Interviewer: The target is a phosphoesterase from Alkaliphilus, possibly one domain of the full protein, and the binder is an 89-residue minibinder.
Target sequence: MKIGVIGDSHQVYQNIKAAMENLKDVELIIHTGDHYEDLVFIRRTYNIEAIGVKGNCDYTGEDEIITTINGRNFFICHGDHYNVKFNLFDLYNKAKELRADVAIFGHTHIPFNRIEGNILFINPGSISYPRGSSSKCCCILELGRDINVKHMTI
Starting binder sequence: LSERERRELMREFRSYSRQAVRIMDALEEGEEGAEELMRELDELYEKLMKVAKKLGESEEFREFFRFNMAHMDAYFESARRMFEKRREQ

Backbone model:
Amino acid sequence: MKIGVIGDSHQVYQNIKAAMENLKDVELIIHTGDHYEDLVFIRRTYNIEAIGVKGNCDYTGEDEIITTINGRNFFICHGDHYNVKFNLFDLYNKAKELRADVAIFGHTHIPFNRIEGNILFINPGSISYPRGSSSKCCCILELGRDINVKHMTI
Amino acid sequence: LSERERRELMREFRSYSRQAVRIMDALEEGEEGAEELMRELDELYEKLMKVAKKLGESEEFREFFRFNMAHMDAYFESARRMFEKRREQ
Repeated sequence: MKIGVIGDSHQVYQNIKAAMENLKDVELIIHTGDHYEDLVFIRRTYNIEAIGVKGNCDYTGEDEIITTINGRNFFICHGDHYNVKFNLFDLYNKAKELRADVAIFGHTHIPFNRIEGNILFINPGSISYPRGSSSKCCCILELGRDINVKHMTI
Repeated sequence: LSERERRELMREFRSYSRQAVRIMDALEEGEEGAEELMRELDELYEKLMKVAKKLGESEEFREFFRFNMAHMDAYFESARRMFEKRREQ
């Protein structure tokens, strides 16, 4: 099962379209917020199943999603409520409390991929306004016996 | 470590982390004084390592500090890369 992960798109529709060209074969889109309306645009324009959370710039949408996908526990948030720009301590604690297998966050505009405490932590970066020396990017999760993560520049 | 000492060390860690992020943002924006900003960042990194070492003496916090150090290493690497690029002009 292939999942596309996009975040911090900030209503730059050209970049959303470019990202979707790299995500043609995914079965589900996860959007990490900023902006929730970009999730709605993706769902309508590409007729694809899409879920997502509101970011710190959004007024509508769920703050967090906790769900099971392909037998794995997913925790999805924007990350602003867990102060992820300063450190990941609160995010890690929450993911452990939830017994997540995968924790997906955004907000930093920097891609992230690391396993800690048997939890896979993922940030797709930003397709619109990357920070640091990172490029505009998104990622694909391939769920099989293992979870394979690939960040892709757009 | 007592519960009080642990909380104080966590406050210091968060404070130094916030300062480091602000300096990294300034470096990314191309502000003047990149050498001074890098020195300040290196000093903050040393302070963070000292606090992390004390907190990591317990098994409970060891995982938390490895995770946070990996996150901070990505930020510090980004700042160093940008600084070296500016010197290579």
Every structure and binding effect discussed here is a computed estimate, not a measurement, and only experiments could confirm it.

Interviewer: Take E28D on the binder's helix 1 together with A70F on its helix 3. If both were made, would you call the result a stronger or weaker binder?

Designer: Neither; it is predicted to be comparable to before. E28D shortens an acidic side chain and keeps its charge, while A70F puts a large aromatic ring where there was only a methyl group. I can't tie the result to contacts, because neither the starting design nor this variant has a reliably predicted pose. Neither swap is kept, and the starting sequence remains the working design.

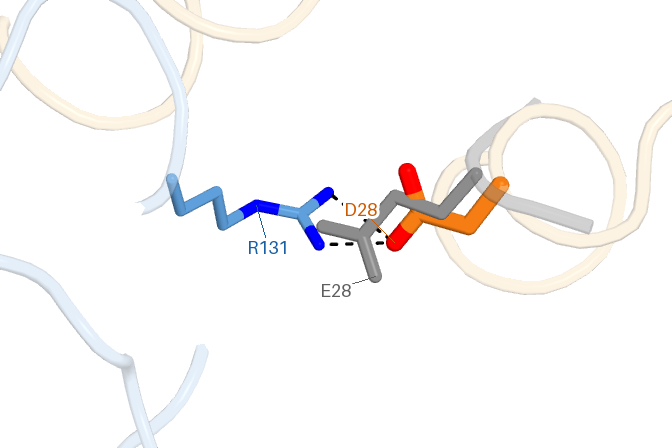
Close-up of E28D, with the old side chain in gray, the new one in orange and the target's R131 in blue. Each close-up shows one of several predicted models, with close polar atoms joined by dashes; the description keeps to bonds found in a majority of the models.

Interviewer: Now Y75E and R81Y, both on helix 3. Does the binder bind the target better with them?

Designer: No, about the same, by prediction. This variant does have a modelled pose: the binder's E75 lies against the target's K85 and forms a salt bridge with its R131, and Y81 rests on G132 and S133. Opposite charges make the E75 pairing sensible. What Y75 and R81 did beforehand is unknown, since the starting pose is unreliable, so I can't say what was gained or given up. The starting sequence stays the working design.

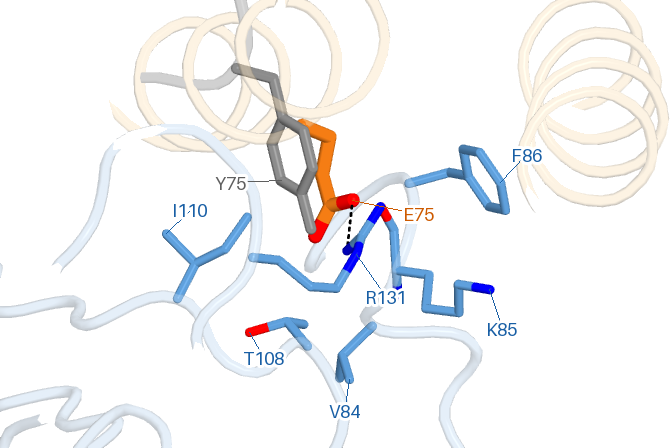
Close-up of Y75E near the target's K85 and R131.

Interviewer: Suppose R18Q and V21W, both on helix 1, were introduced into the binder. What would happen to its binding?

Designer: It would likely improve, according to the predictions. In the new pose the binder's Q18 sits against the target's F86, and W21 spreads over K85, T108 and R131. There is no dependable earlier pose to compare with. A plausible reading is that tryptophan's broad surface gives helix 1 something to hold the target with, but the two swaps came together, so neither earns the credit alone. Both are carried forward, and this becomes the working design.

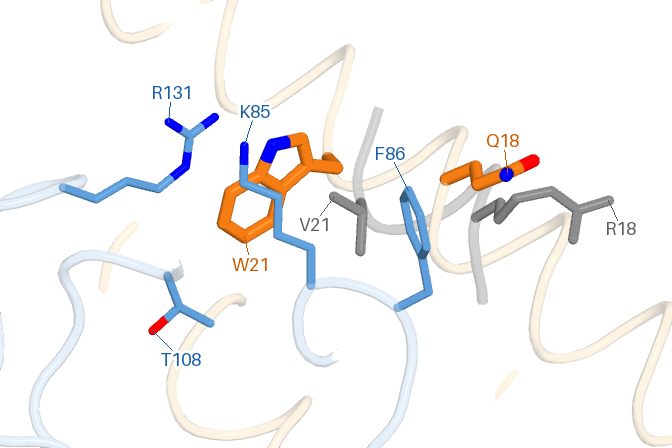
Close-up of V21W and R18Q beside the target's K85, F86, T108 and R131.

Interviewer: On helix 3, R66A and S78A. Could you say whether that pair is likely to hurt the interaction with the target?

Designer: No, the interaction probably stays the same. In the working design, the binder's R66 forms a salt bridge with the target's E116 but also sits near R114, which carries the same charge. S78 uses its side chain to hydrogen-bond to the backbone of R131 and S133. After the swaps, A66 makes only slight contact with R114 and E116, and A78 keeps hydrogen bonds to S133 through its own backbone. Perhaps R66's attraction and repulsion roughly offset each other, so that little is lost with it. Neither swap is kept.

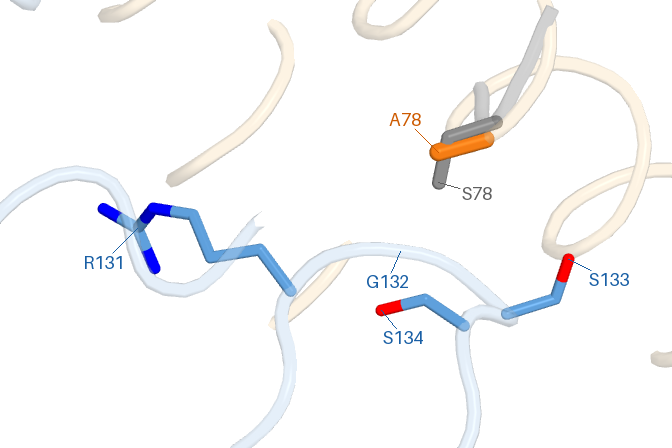
Close-up of S78A by the target's R131, G132 and S133.

Interviewer: True or false: compared with the working design, E28Y on helix 1 plus F64Y on helix 3 changes binding to the target very little.

Designer: False; binding is predicted to deteriorate. The binder's E28 had been forming a salt bridge with the target's R131, and its side chain also hydrogen-bonded to the backbone of G132. F64 merely grazed F89. The variant has no trustworthy pose, so the new contacts are unknown. The likeliest cost is the negative charge facing R131, which tyrosine can't supply, though F64Y may share the blame. The working design stands.

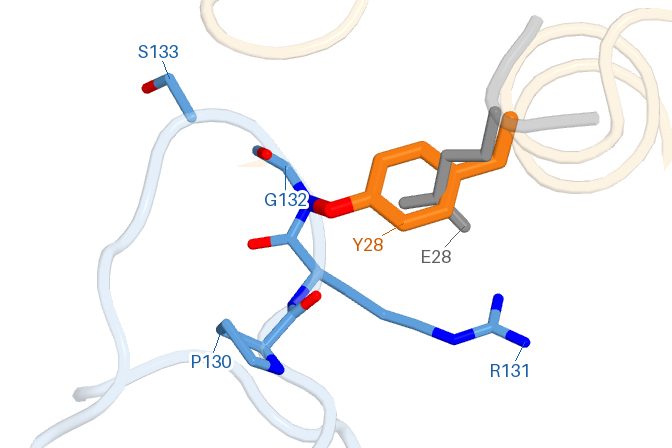
Close-up of E28Y near the target's R131 and G132.

Interviewer: H71R and K85F, both on helix 3, and that K85 is the binder's own, not the target's. If they were made, would you call the result a stronger or weaker binder?

Designer: Weaker, and by a large predicted margin. The binder's H71 was well placed: its side chain hydrogen-bonded to the backbone of the target's V84 and packed against L88 and F112. The binder's K85 had no lasting contact with the target. No reliable pose survives the swaps. I would suspect H71R first, since a longer, charged side chain is a poor match for the greasy surface of L88 and F112, but the variant doesn't separate the two. Both are dropped.

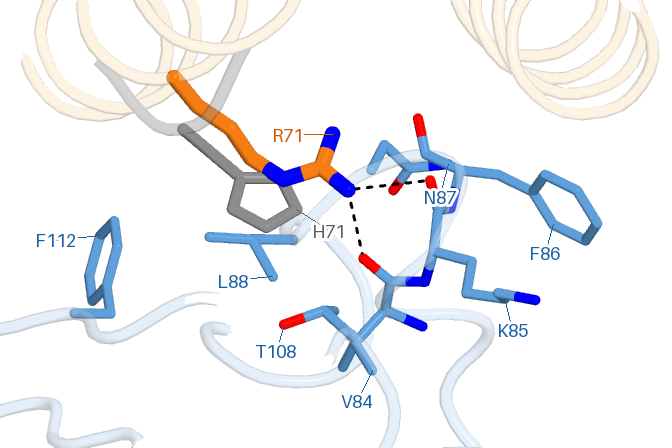
Close-up of H71R among the target's V84, L88 and F112.

Interviewer: A triple swap: S17T and R22Y on helix 1, with Y75L on helix 3. Does the binder bind the target better with it?

Designer: Yes, better, by prediction, though the contacts don't clearly say why. The binder's T17 does what S17 did, hydrogen-bonding to the backbone of the target's F86 and packing on its ring. Position 22 has no lasting contact before or after. Position 75 even gives ground: Y75 lay on T108 and I110, while L75 only brushes I110. Elsewhere, the binder's W21 now also reaches I110, and M24 reaches G132. All three swaps are carried forward into a new working design, with no way to rank them.

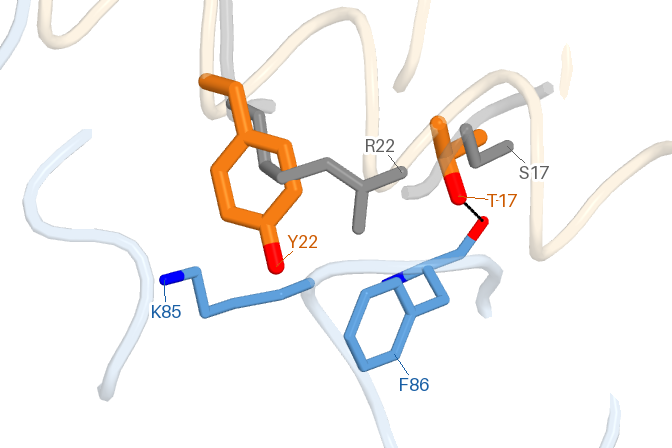
Close-up of S17T and R22Y near the target's K85 and F86.

Interviewer: Suppose L55M on helix 2, with F61L and A70G on helix 3, were introduced. What would happen to binding?

Designer: It would probably weaken, on the computed ranking. The binder's L55 made no lasting contact with the target, F61 touched F89 only lightly, and A70 packed against R114. The variant has no dependable pose, so I can't trace where contacts went. One possibility is A70G, because glycine loosens a helix and removes the methyl group that met R114. With three swaps at once, that stays a guess. None is kept.

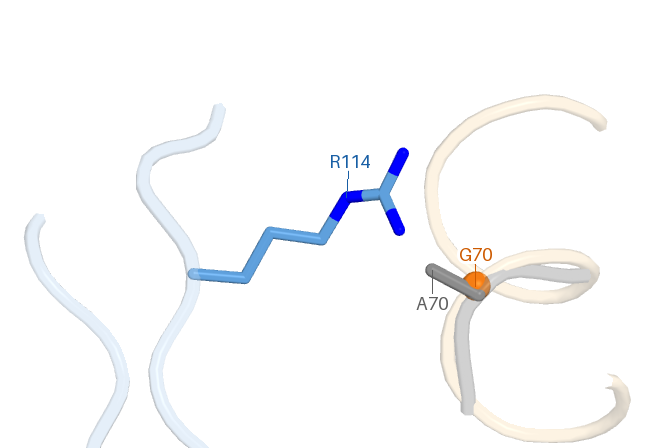
Close-up of A70G beside the target's R114.

Interviewer: R14A on helix 1 and F64E on helix 3. Is that pair likely to hurt the interaction with the target?

Designer: Yes, it likely hurts it. In the current working design, the binder's R14 lies against the target's F86, and F64 packs on F89, Y92 and N93. The variant's pose can't be relied on. F64E looks the more damaging, since it puts a charged side chain where an aromatic ring had been meeting two others, but R14A gave up a contact too. The working design is unchanged.

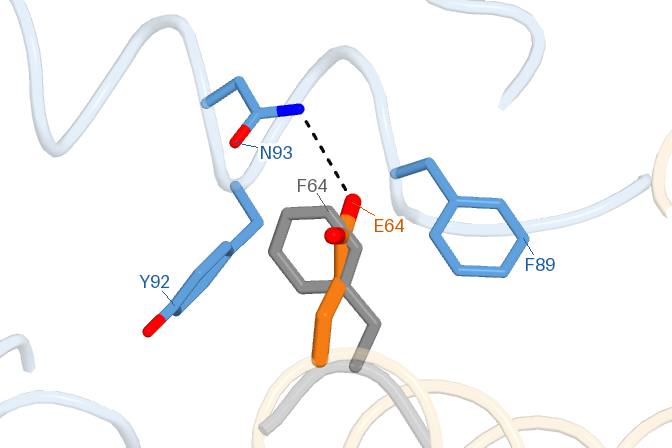
Close-up of F64E facing the target's F89, Y92 and N93.

Interviewer: A single swap on helix 1, W21A. True or false: compared with the working design, it changes binding to the target very little.

Designer: False; binding is predicted to improve, and by a lot. That is striking, because the binder's W21 looked busy: it packed on the target's K85, T108, I110 and R131 and hydrogen-bonded to the backbone of K85. A21 touches only F86. But the whole pose shifts. The binder's F13 moves from N87 to F89, R14 moves from F86 to F89 and gains a salt bridge with D90, and M24 lets go of G132. The bulky tryptophan may have been holding the helix in a less favorable position. Because W21A was made alone, the predicted gain belongs to it. It is carried forward.

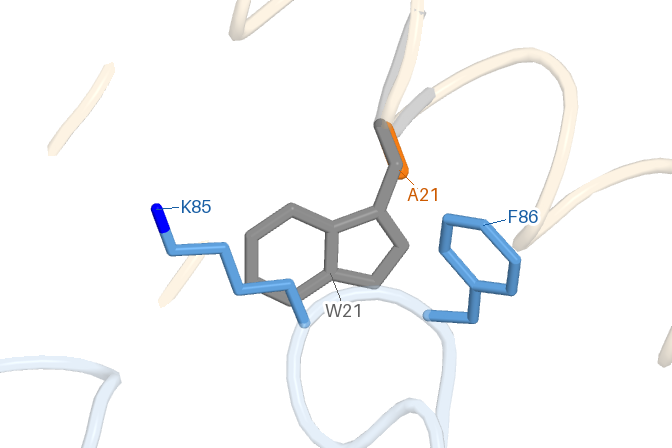
Close-up of W21A near the target's K85 and F86, with the old binder laid onto the new pose.

Interviewer: Three swaps on helix 3: F64V, N68A and A70N. Stronger or weaker binder?

Designer: Weaker, with a large predicted drop. In the working design, the binder's F64 packs on the target's F89 and Y92. N68 hydrogen-bonds through its side chain to the backbone of L88 and also rests on F89, while A70 packs on R114. The variant has no reliable pose. Alanine can't replace the side-chain hydrogen bond of N68, and valine offers less surface than phenylalanine, so either could matter. The trio can't be untangled, and none of it is kept.

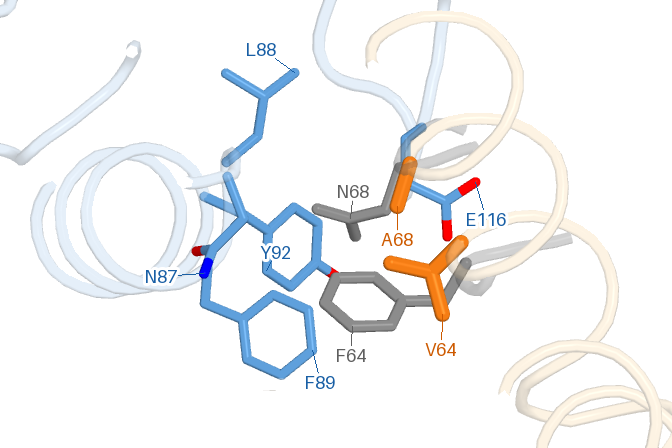
Close-up of F64V and N68A by the target's L88, F89 and Y92, with the variant laid onto the earlier design's pose.

Interviewer: F64W and F67Y, again on helix 3. Does the binder bind the target better with them?

Designer: No, much worse, by prediction. The binder's F67 is deeply involved, touching the target's L88, Y92, F112, R114, E116 and F121, while F64 covers F89 and Y92. With both changed, there is no confident pose. Both new side chains are still aromatic, so aromaticity alone isn't enough. Tryptophan's extra size or tyrosine's added hydroxyl may not fit such a crowded spot. The working design keeps both phenylalanines.

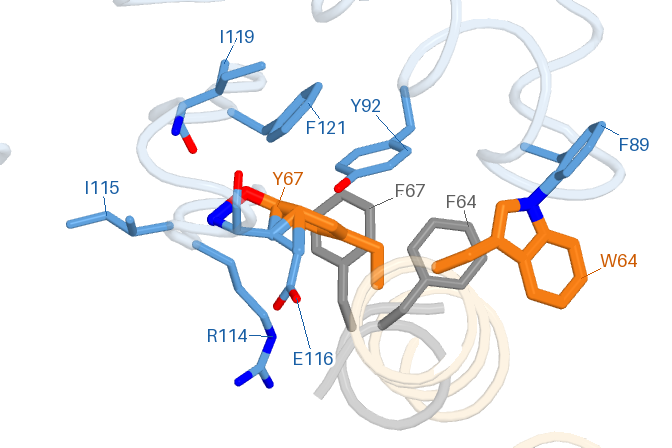
Close-up of F67Y and F64W among the target's F89, Y92, R114, E116 and F121.

Interviewer: Suppose E28D on helix 1 and F67I on helix 3 were introduced. What would happen to binding?

Designer: Probably little change at all. The binder's D28 keeps the salt bridge with the target's R131, as its matching charge would suggest. I67 gives up L88 but still packs on Y92, F112, R114, E116 and F121. Around them, E63 gains a hydrogen bond to Y92 and contact with G117, and R66 now meets E116, while R14 loses its salt bridge with D90 and T17 its contact with F86. Those shifts seem to balance out. Neither swap is carried forward.

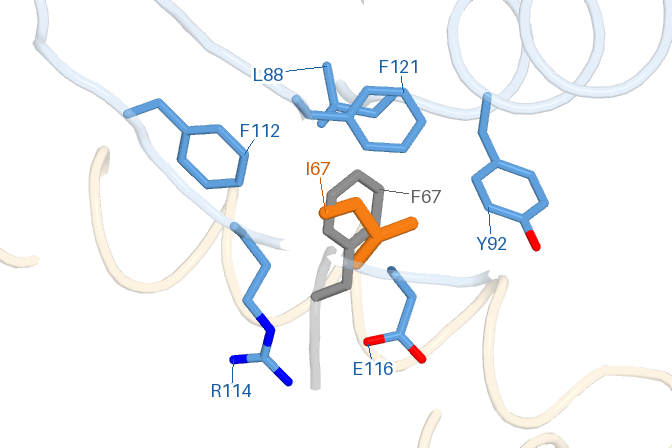
Close-up of F67I among the target's L88, Y92, F112, R114, E116 and F121.

Interviewer: F64Y and H71L on helix 3. Is that pair likely to hurt the interaction with the target?

Designer: Yes, it likely hurts it, and badly. The binder's Y64 still packs on the target's F89 and Y92, just as F64 did. L71 keeps N87 and L88 but loses F112 and the side-chain hydrogen bond to the backbone of V84, which leucine can't make. That lost bond is a reasonable suspect, though F64Y isn't cleared. On helix 1, R14 loses its salt bridge with D90, and T17 trades N87 for the backbone of F86. Small gains by E28 on R131 and L75 on I110 don't rescue the ranking. H71 and F64 stay.

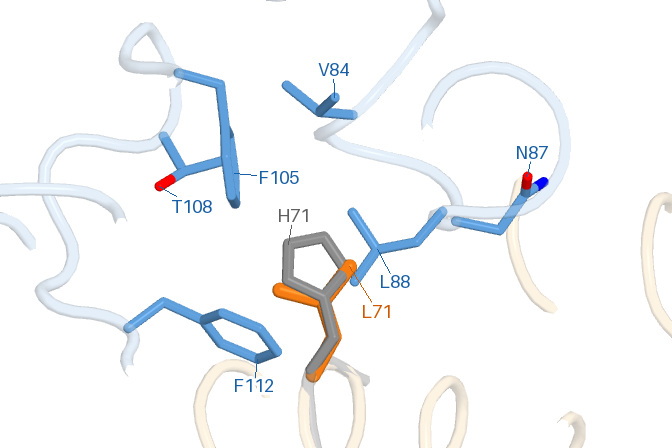
Close-up of H71L near the target's V84, N87, L88 and F112.

Interviewer: R14Q on helix 1 with S78A on helix 3. True or false: compared with the working design, this changes binding to the target very little.

Designer: False; binding is predicted to improve, although the contacts don't explain it. The binder's Q14 still packs on the target's F89 but gives up R14's salt bridge with D90. A78 still packs on R131 but loses S78's side-chain hydrogen bond to the backbone of G132. T17 also drops its contact with F86. On paper these are all losses, so contact lists clearly miss something. Both swaps are carried forward.

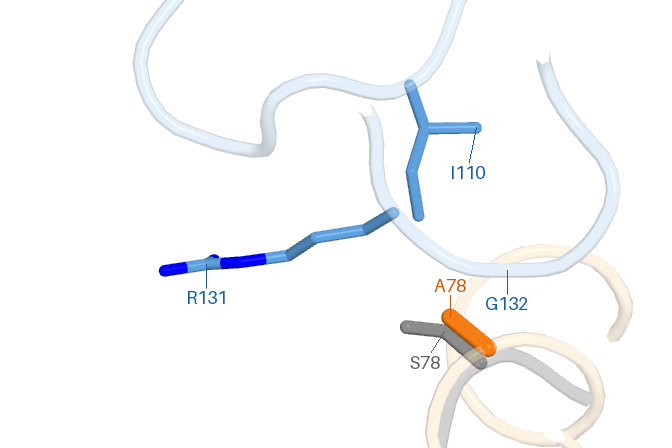
Close-up of S78A beside the target's R131 and G132.

Interviewer: E29R on helix 1 and E63S on helix 3. Stronger or weaker binder?

Designer: Stronger, by prediction. The binder's E63 had only a light touch on the target's E116, and S63 hydrogen-bonds to it instead. The neighboring F64 now packs on E116 too and hydrogen-bonds to it through its own backbone. Position 29 has no lasting contact with the target in either version. The likely benefit is relief from two negative charges sitting close together, though E29R also changes the binder's charge and can't be ruled out. Both are carried forward.

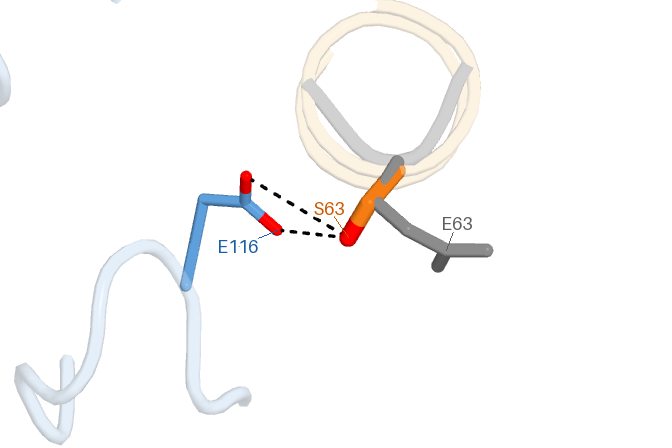
Close-up of E63S beside the target's E116.

Interviewer: Y16L on helix 1 and F76Y on helix 3. Does the binder bind the target better with them?

Designer: No, about the same, on the computed ranking. Neither position has lasting contact with the target, before or after, which fits a flat result. The swaps are not kept.

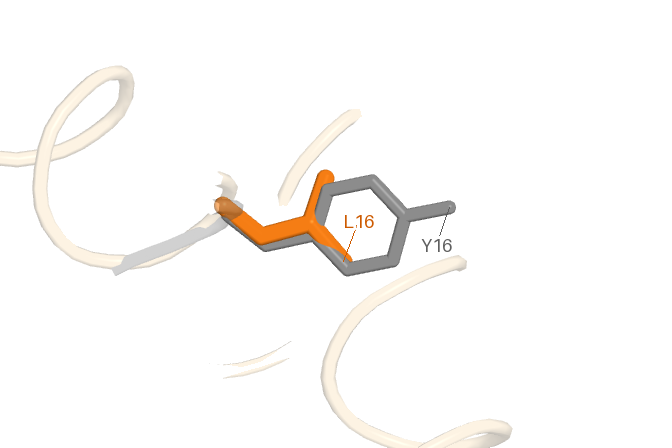
Close-up of Y16L, with no target residue close enough to be drawn.

Interviewer: So which design comes out on top?

Designer: The one that gained E29R and E63S. It also carries R14Q, S17T, R18Q, R22Y, Y75L and S78A, plus alanine at position 21, where the start had valine. It is predicted to bind far better than the starting design, with a confident modelled interface.
Final binder sequence: LSERERRELMREFQSYTQQAAYIMDALERGEEGAEELMRELDELYEKLMKVAKKLGESEEFRSFFRFNMAHMDALFEAARRMFEKRREQ

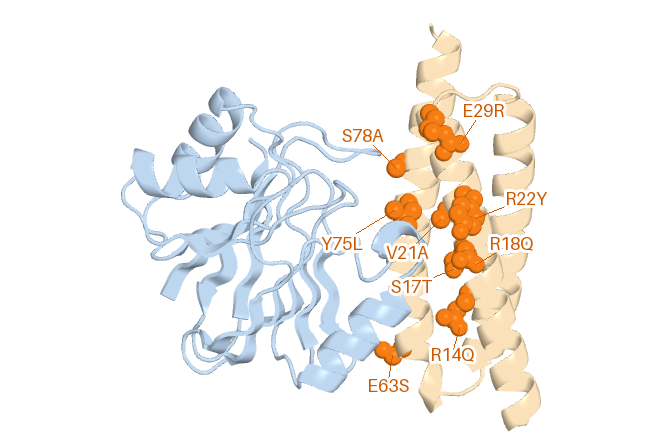
The whole final complex, with the target in pale blue, the binder in pale orange and the side chains that differ from the start as orange spheres.

Interviewer: What does this target want from a binder?

Designer: The predictions favor a greasy, aromatic core on helix 3. The binder's F67 meets the target's L88, Y92, F112 and F121. Isoleucine is tolerated there alongside E28D, while tyrosine appears only in a pair that fares far worse. F64 covers F89 and Y92, and every variant replacing it, with tyrosine, glutamate, valine or tryptophan, ranks lower. Each had partner swaps, so the case for phenylalanine is strong but not isolated.

Beside that core, side chains that hydrogen-bond to the target's backbone seem worth keeping: H71 to V84 and N68 to L88. Arginine and leucine at 71, and alanine at 68, all occur in variants that drop sharply, again with partners.

Charge should match its surroundings. An acid at 28 suits the target's R131, and aspartate serves about as well as glutamate. Near the target's E116, serine at 63 looks preferable to another acid.

On helix 1, keep position 21 small. W21A is the only swap tested alone, so it is the clearest lesson: a large side chain with many contacts can still hold back the whole pose. Glutamine at 14 and alanine at 78 also sit in the best design, despite making fewer polar contacts than the residues they replaced. So avoid bulk at 21, charge at 64 and extra acid near E116, and don't judge a swap by counting its contacts.